# Reshaping a nanobody against an AIG2-like protein

An aspartate, set in a loop near a phenylalanine and a tyrosine, marked the site on the target, a gamma-glutamylcyclotransferase AIG2-like domain-containing protein from Spiribacter. Every structure and outcome here was computed, and none was measured.

Target sequence: MKRIFVYGLLRPGFEGAGLLGDARPLGAATTSGLLYDLGGYPGLVPGAGVVHGEICAVDDTRLPALDAFEDYNPADPAGSLYIRTAMTAWLVASGEAIPVQAYRYNRPVPEHAWIPDGDYARYAAGRG

Starting nanobody: QVQLQESGGGLVQPGGSLRLSCAASGSISNFNSMGWYRQTPGNQRELVATITRGGMAAYADSLKGRFTISRENAENTVYLQMNSLKPEDTAIYYCKYKQLEDGILVVDYWGQGTQVTVSS

This is the structural model for those sequences.
């Protein structure tokens, strides 16, 4: 079992949600970082901000499919679009700190495309 | 600009097979992935399968191993082999091409869609 913080296209209602199958939700969460709009894809990068998402528990057997969807090749992290990276997330309901993995963006960001409130679901809802 | 040419849809009986194809042409970047999505009336478009340029594939859990995605990089063409088709597989199937442009922007291109109908 791995705990995955999802903040973008893997969230419920987004195009990658079907890859999670029957993953067990732990609830809404935040993590530290900055969020950028990469052209209809969110990119989480290191920084002094708050990013909103949720934590779900997934069987390890699902990781290859999630990695493929995020264009993360574990054999070539430097050549990957995203890298599955260990970090801490905090459950909104309890404030509990949870060790998680998340897909951090691994390319330069368009600096003017910063998402100030760090919430891609809300950002995307305003775009259609 | 990237253009997508889809083919291979149609009408098939339950238990039958179809092979979808989608060729991408135009301004192709070296960082790309391709995939198939499907949509039924009144529902959101859902992922069927995706494949990276390096050949790493992902499938939606609901397919139960009945579909296989593959690609031919020399022609930028993606295929979806659909076996053991069921009435619930009836949908419009869309090709998606994703690439990194200008080193920064992730851009999606969508095909026009091809109807797959599985009738009992």
């Amino acid at each position: 079992m791995k705990r995955i913080f999802v903040y973008g296209l893997l969230r419920p209602g987004f195009e990658g949600a079907g890859l999670l199958g029957d993953a067990r939700p732990l609830g809404a969460a935040t993590t530290s970082g900055l969020l950028y709009d990469l052209g209809g894809y969110p990119g989480l990068v290191p920084g002094a901000g708050v990013v909103h998402g949720e934590i779900c528990a997934v069987d390890d057997t699902r990781l290859p499919a999630l990695d493929a969807f995020e264009d993360y090749n574990p054999a070539d992290p430097a050549g990957s679009l995203y890298i599955r990276t260990a970090m801490t997330a905090w459950l909104v309901a309890s404030g509990e700190a949870i060790p998680v993995q998340a897909y951090r963006y691994n390319r330069p960001v368009p600096e003017h495309a910063w998402i100030p409130d760090g919430d891609y679901a809300r950002y995307a809802a305003g775009r259609g | 600009q990237v253009q997508l040419q889809e083919s291979g849809g149609g009408l098939v009986q339950p238990g039958g097979s179809l092979r979808l194809s989608c060729a991408a042409s135009g301004s192709i970047s070296n960082f790309n992935s391709m995939g198939w999505y499907r949509q039924t009336p009144g529902n959101q478009r859902e992922l069927v399968a995706t494949i990276t340029r390096g050949g790493m594939a992902a499938y939606a859990d609901s397919l139960k191993g009945r579909f296989t995605i593959s690609r031919e990089n020399a022609e930028n063409t993606v295929y979806l082999q659909m076996n053991s088709l069921k009435p619930e597989d009836t949908a419009i199937y869309y090709c998606k091409y994703k690439q990194l442009e200008d080193g920064i922007l992730v851009v999606d291109y969508w095909g026009q869609g091809t109807q797959v109908t599985v009738s009992s």

Numbering is sequential along each chain, and residues are the nanobody's unless assigned to the target. Initially, Lys98 formed a salt bridge with that aspartate, target Asp71, while framework Leu47 lay against target Leu19 and Phe69. Each design was compared with the incumbent, the best so far.

## Around the target's Asp71

Tyrosine in place of Asn32 in CDR1, with arginine in place of Lys98 in CDR3, was predicted to improve binding. Asn32 had lacked a steady partner; in a shifted pose, Tyr32 met target Asp71, Ser80 and Leu81 and hydrogen-bonded to the target's Gly79 backbone. Arg98 kept the salt bridge and added target Leu81, while Ser33 gained a hydrogen bond to target Asp71. The larger side chains plausibly covered this patch better, and the design became the incumbent.

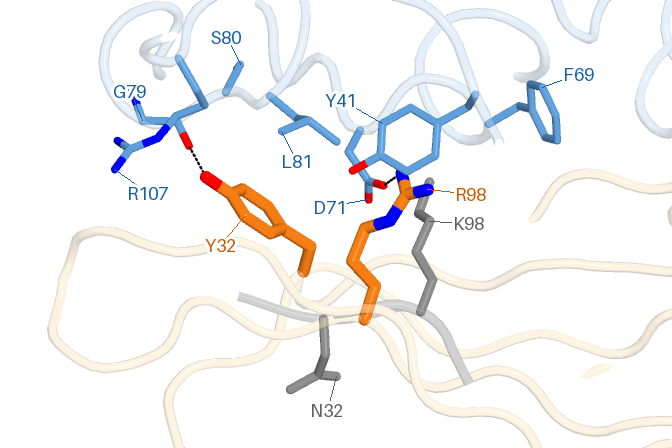
Tyr32 and Arg98 (orange) replace asparagine and lysine (gray) near target Tyr41, Asp71 and Leu81 (blue). Dashes in these pictures mark polar contacts in a single prediction; the text counts only contacts that most of the models share.

With histidine in place of Tyr32 and leucine in place of Thr52 in CDR2, the predicted effect was strongly negative. Tyr32 had spanned the Asp71 patch of the target, and Thr52 had rested on target Ala68. No reliable pose emerged to show which replacement mattered.

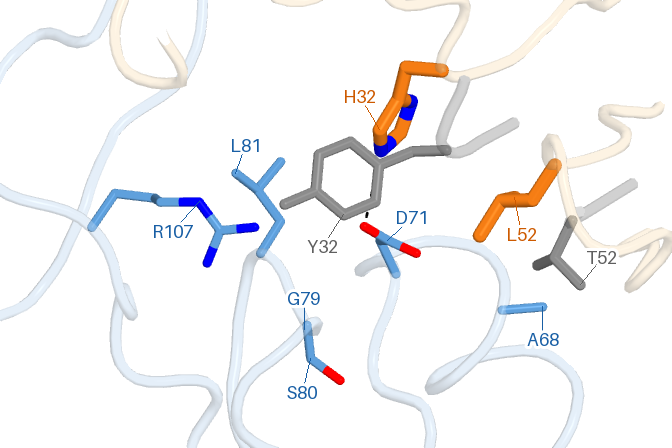
The His32 and Leu52 replacements appear with target Ala68, Asp71 and Leu81.

Tyrosine in place of Arg98, with alanine in place of Gly103, was predicted to impair binding severely. The complex could not be modelled confidently, but neutral tyrosine could not have preserved the salt bridge to target Asp71.

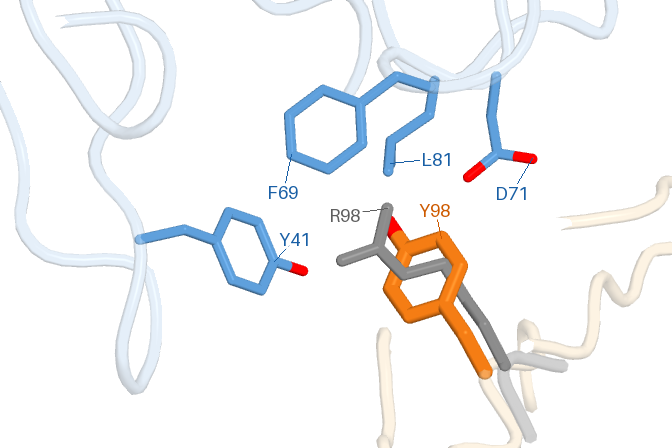
The Tyr98 replacement is laid onto the earlier pose beside target Tyr41, Asp71 and Leu81.

## CDR3 and the target's Tyr41, Leu81 and Arg107

Tryptophan in place of Gly103 and methionine in place of Val106 had a large negative predicted effect. The Gly103 backbone had hydrogen-bonded to target Arg107, and Val106 had sat against target Leu81. Added bulk may have crowded the loop, though no dependable pose confirmed this.

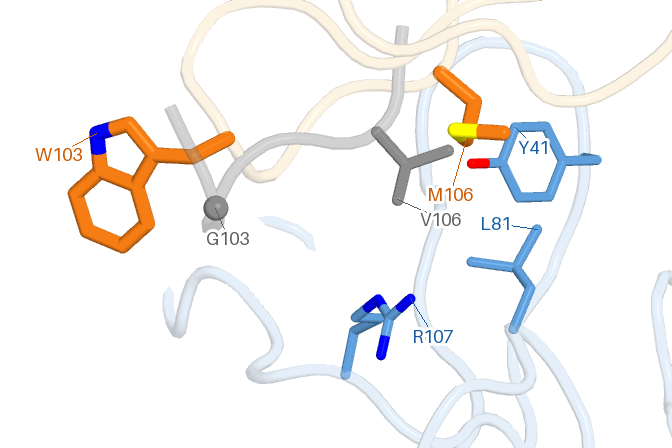
The Trp103 and Met106 replacements appear with target Tyr41, Leu81 and Arg107.

Glutamate in place of Ile104, with tryptophan in place of Val106, was predicted to impair binding greatly. Ile104 had only grazed target Arg107. The new arrangement was uncertain, but an indole may have been too large for valine's spot on target Leu81.

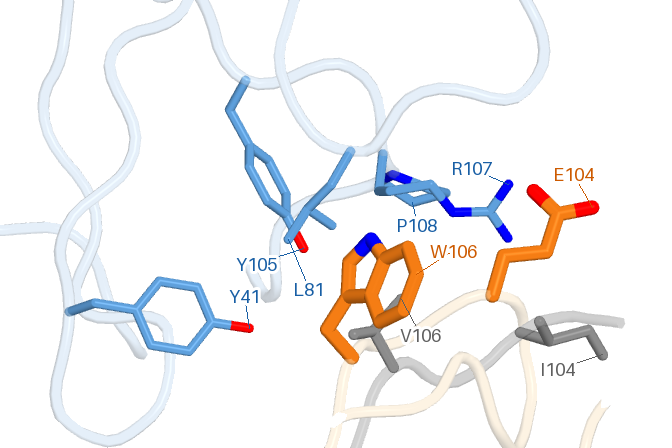
The Glu104 and Trp106 replacements are laid onto the earlier pose near target Leu81 and Arg107.

For aspartate in place of Gly103 and glycine in place of Ile104, the predicted effect was positive. Position 103 lost its hydrogen bond to target Arg107, and the aspartate found no steady partner. However, the Val106 backbone gained a hydrogen bond to target Tyr41, perhaps because moving the flexible glycine let the loop resettle. Both replacements were carried forward.

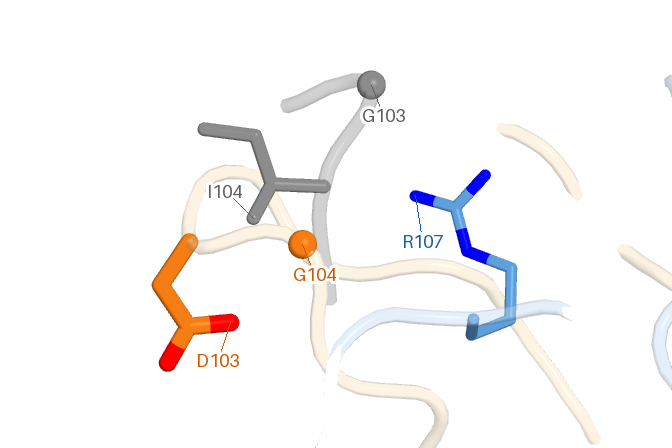
The Asp103 and Gly104 replacements appear with target Arg107.

Glutamate in place of both Leu105 and Asp108 was predicted to impair binding sharply. The original residues had contacted target Pro110 and Tyr41, respectively. Neither ring offered glutamate a complementary charge, but without a trustworthy pose the cause stayed open.

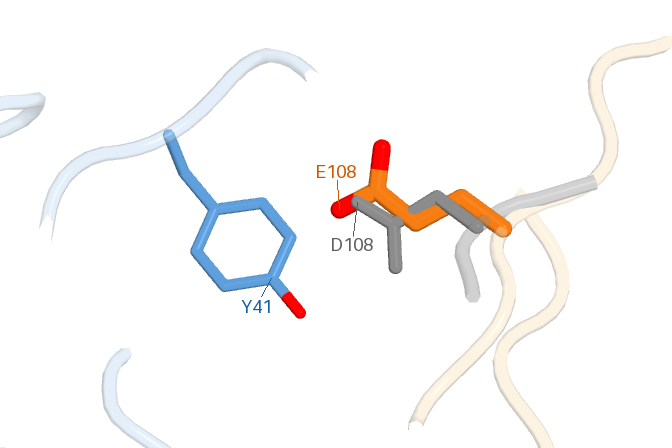
The Glu108 replacement appears with target Tyr41.

## The rim of the target's Ala68, Phe69 and Asp71

Leucine in place of Ser33, with serine in place of Thr52, had a strongly negative predicted effect. Leu33 reached target Phe69 but could not hydrogen-bond to target Asp71, and the smaller Ser52 scarcely met target Ala68. The pose shifted and Tyr32 lost its bond to target Gly79; a new salt bridge from Arg53 to target Asp71 apparently did not compensate.

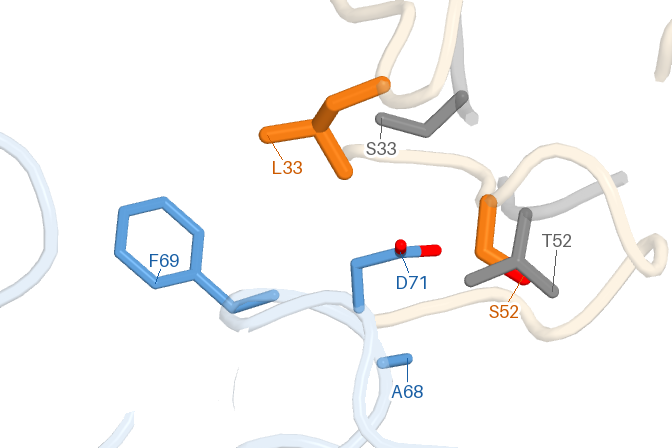
The Leu33 and Ser52 replacements appear with target Ala68, Phe69 and Asp71.

Lysine in place of Ser33 and valine in place of CDR2's Tyr59 were predicted to impair binding severely. Lys33 formed a salt bridge with target Asp71, yet Tyr32 lost its contacts with target Asp71, Gly79 and Ser80. Position 59 still only brushed target Leu19. The long lysine may have displaced its neighbor.

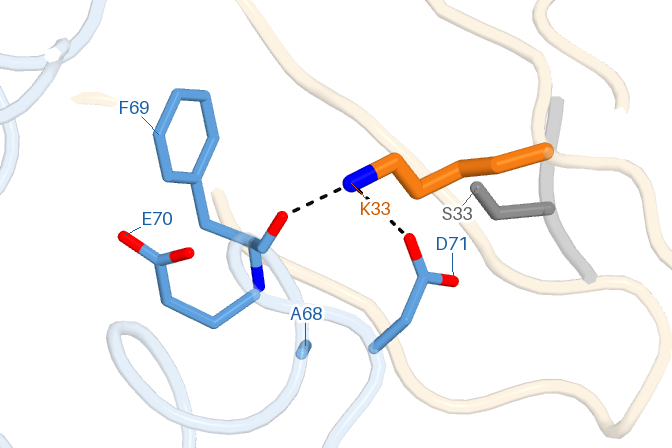
The Lys33 replacement appears with target Phe69 and Asp71.

With asparagine in place of Tyr32 and lysine in place of Arg98, restoring the starting residues, the predicted effect was negative. Asn32 hardly reached target Asp71, and Lys98 hydrogen-bonded to the target's Phe69 backbone instead of forming the salt bridge. Ser33 also lost its hydrogen bond, suggesting that these positions worked together.

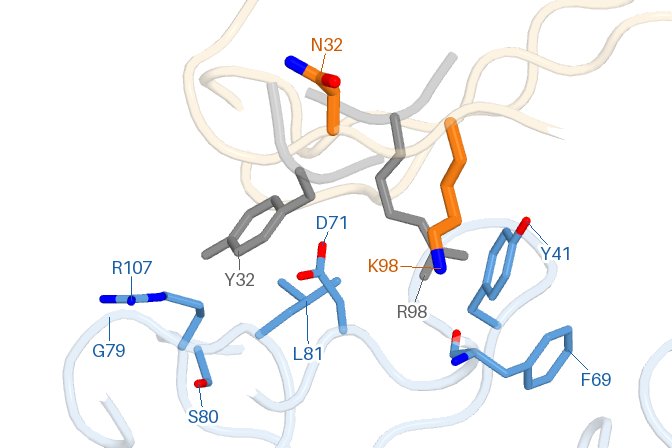
The Asn32 and Lys98 replacements appear with target Phe69, Asp71 and Leu81.

## The CDR2 and CDR3 flanks

Phenylalanine in place of Thr52, with isoleucine in place of Val106, was predicted to impair binding greatly. Both enlarged residues that already touched the target, at its Ala68 and Leu81 respectively. Crowding was plausible, but modelling gave no convincing complex.

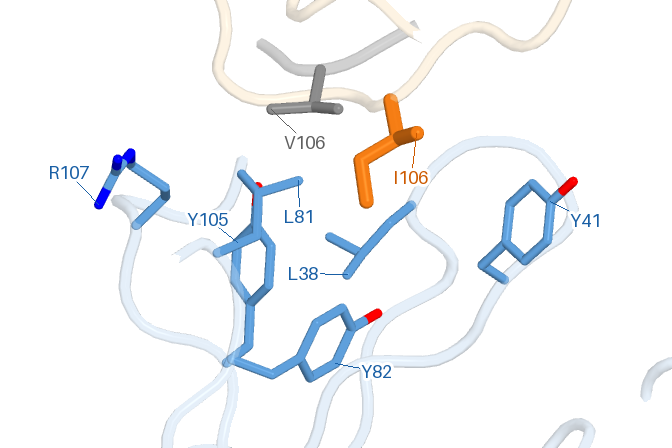
The Ile106 replacement appears with target Leu38, Tyr41 and Leu81.

For lysine in place of Tyr59 and isoleucine in place of Val106, the predicted effect was strongly negative. Lys59 stayed marginal to target Leu19. Ile106 moved its backbone hydrogen bond from target Tyr41 to target Leu38 and left target Leu81, while Tyr32 lost much of its hold. Even an extra methyl group may have changed how the nanobody sat, although the lysine could have contributed.

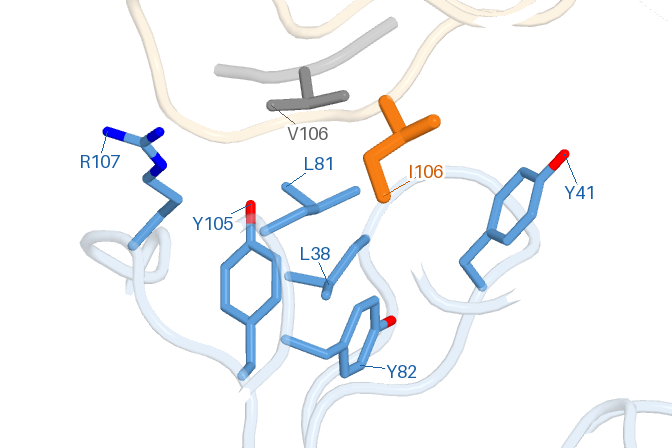
The Ile106 replacement is shown among target Leu38, Tyr41, Leu81 and Arg107.

Aspartate in place of Gly54 and threonine in place of Ala57, both in CDR2, were predicted to improve binding. Where glycine had made no steady contact, Asp54 hydrogen-bonded to target Asn73, whose amide suits a carboxylate. Thr57 only skimmed the target helix. Nearby, Arg53 bonded to the target's Gly79 backbone and Met56 settled against target Asp67 and Ala68, suggesting a better-seated loop. This design became the incumbent.

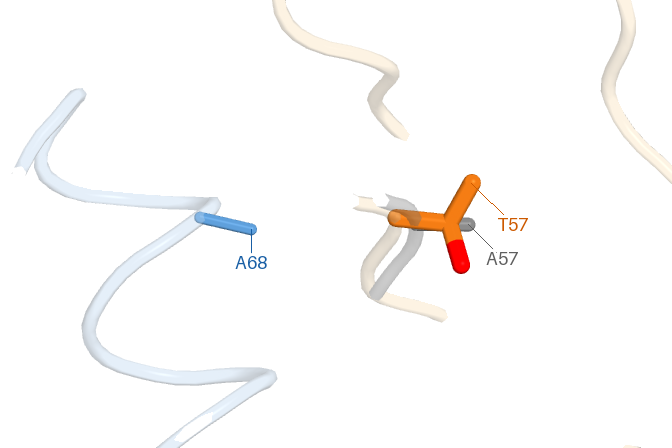
The Thr57 replacement appears with target Ala68.

Glutamine in place of Leu100 in CDR3, with phenylalanine in place of Val106, had a large negative predicted effect. Gln100 largely gave up leucine's contact with target Arg107. Phe106 touched target Leu81 and Arg107 but lost the backbone bond to target Tyr41. Tyr32 also left target Ser80 and Leu81, possibly disturbed by the new ring.

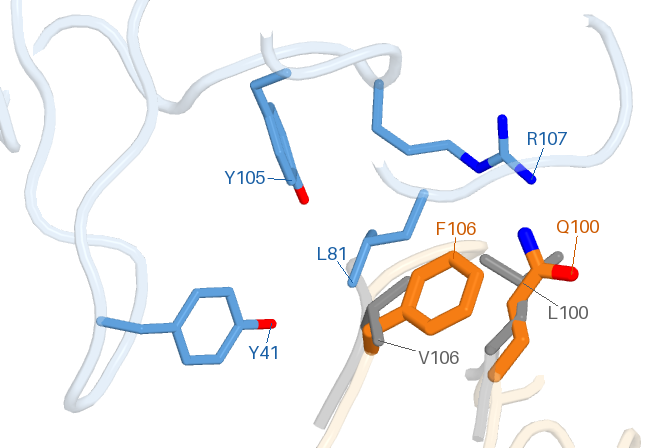
The Gln100 and Phe106 replacements appear with target Tyr41, Leu81 and Arg107.

Valine in place of Gly104 and glycine in place of Leu105 left predicted binding about unchanged, and the incumbent stayed. Neither new residue steadily touched the target, so the contact between Leu105 and target Pro110 appeared dispensable.

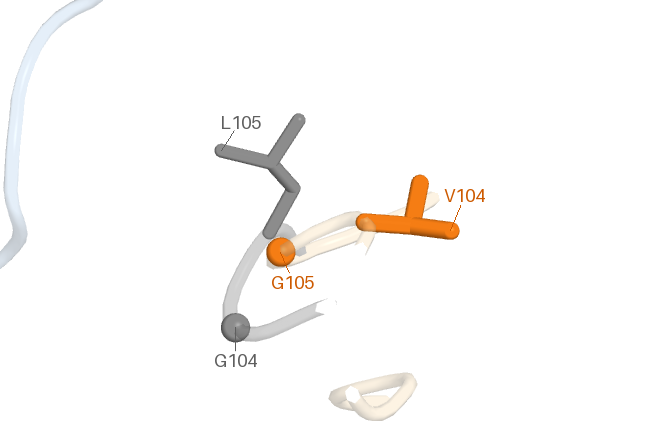
The Val104 and Gly105 replacements are shown with the old binder laid onto the new pose and no target residue close enough to draw.

With valine in place of Tyr59 and asparagine in place of Asp108, the predicted effect was roughly neutral, and neither was kept. Both positions remained peripheral, near target Leu19 and Tyr41 respectively. Tolerance of Val59 here hinted that Lys33 had been the problem in their earlier pairing.

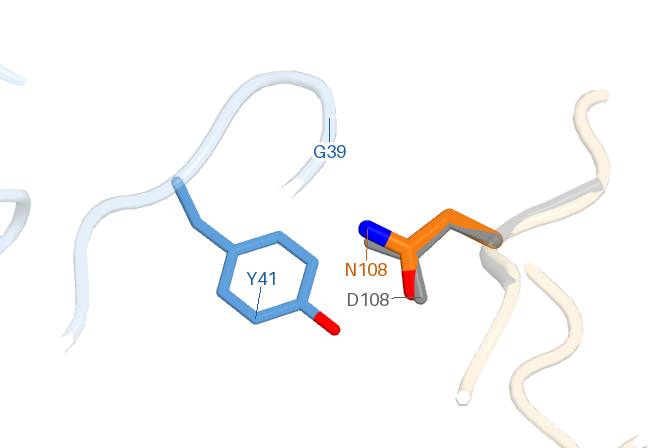
The Asn108 replacement appears with target Gly39 and Tyr41.

Leucine in place of Asp54, with glutamate in place of Met56, was predicted to impair binding. Leucine could not keep the hydrogen bond to target Asn73, and Glu56 lost most of methionine's packing against target Asp67, Ala68 and Asn73, perhaps through repulsion from the aspartate. Arg53 also lost its bond to target Gly79.

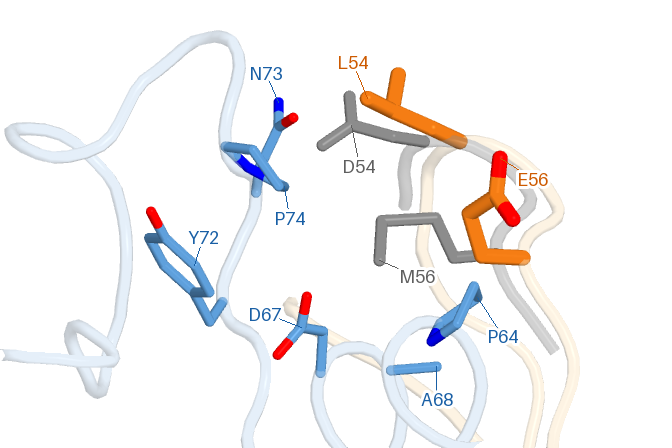
The Leu54 and Glu56 replacements appear with target Asp67, Ala68 and Asn73.

## The whole interface

The best design carried Tyr32, Asp54, Thr57, Arg98, Asp103 and Gly104. Together these were predicted to improve binding greatly over the start, with a confidently modelled interface.

Final nanobody: QVQLQESGGGLVQPGGSLRLSCAASGSISNFYSMGWYRQTPGNQRELVATITRDGMTAYADSLKGRFTISRENAENTVYLQMNSLKPEDTAIYYCKYRQLEDDGLVVDYWGQGTQVTVSS

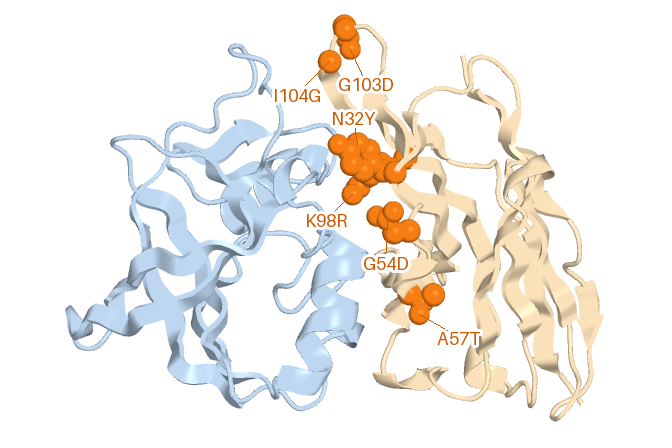
The final complex shows the target in pale blue, the nanobody in pale orange and the replaced side chains as orange spheres.

Because replacements came in pairs, preferences at single positions remained inferences. Around the target's Asp71 and Leu81, the predictions favored a hydrogen-bonding aromatic at 32, a small hydroxyl at 33 and arginine at 98. Along the target's Ala68 and Asn73, they favored threonine at 52, a hydrogen-bond acceptor at 54 and a flexible nonpolar side chain at 56. Framework Leu47 and Asp61, never varied, supplied hydrophobic packing and a salt bridge to target Arg62.

In CDR3, the predictions tolerated some changes at 103 to 105 but favored compact valine at 106. They argued against designs that enlarged position 33 or 106, or that gained new contacts at the expense of those made by Tyr32.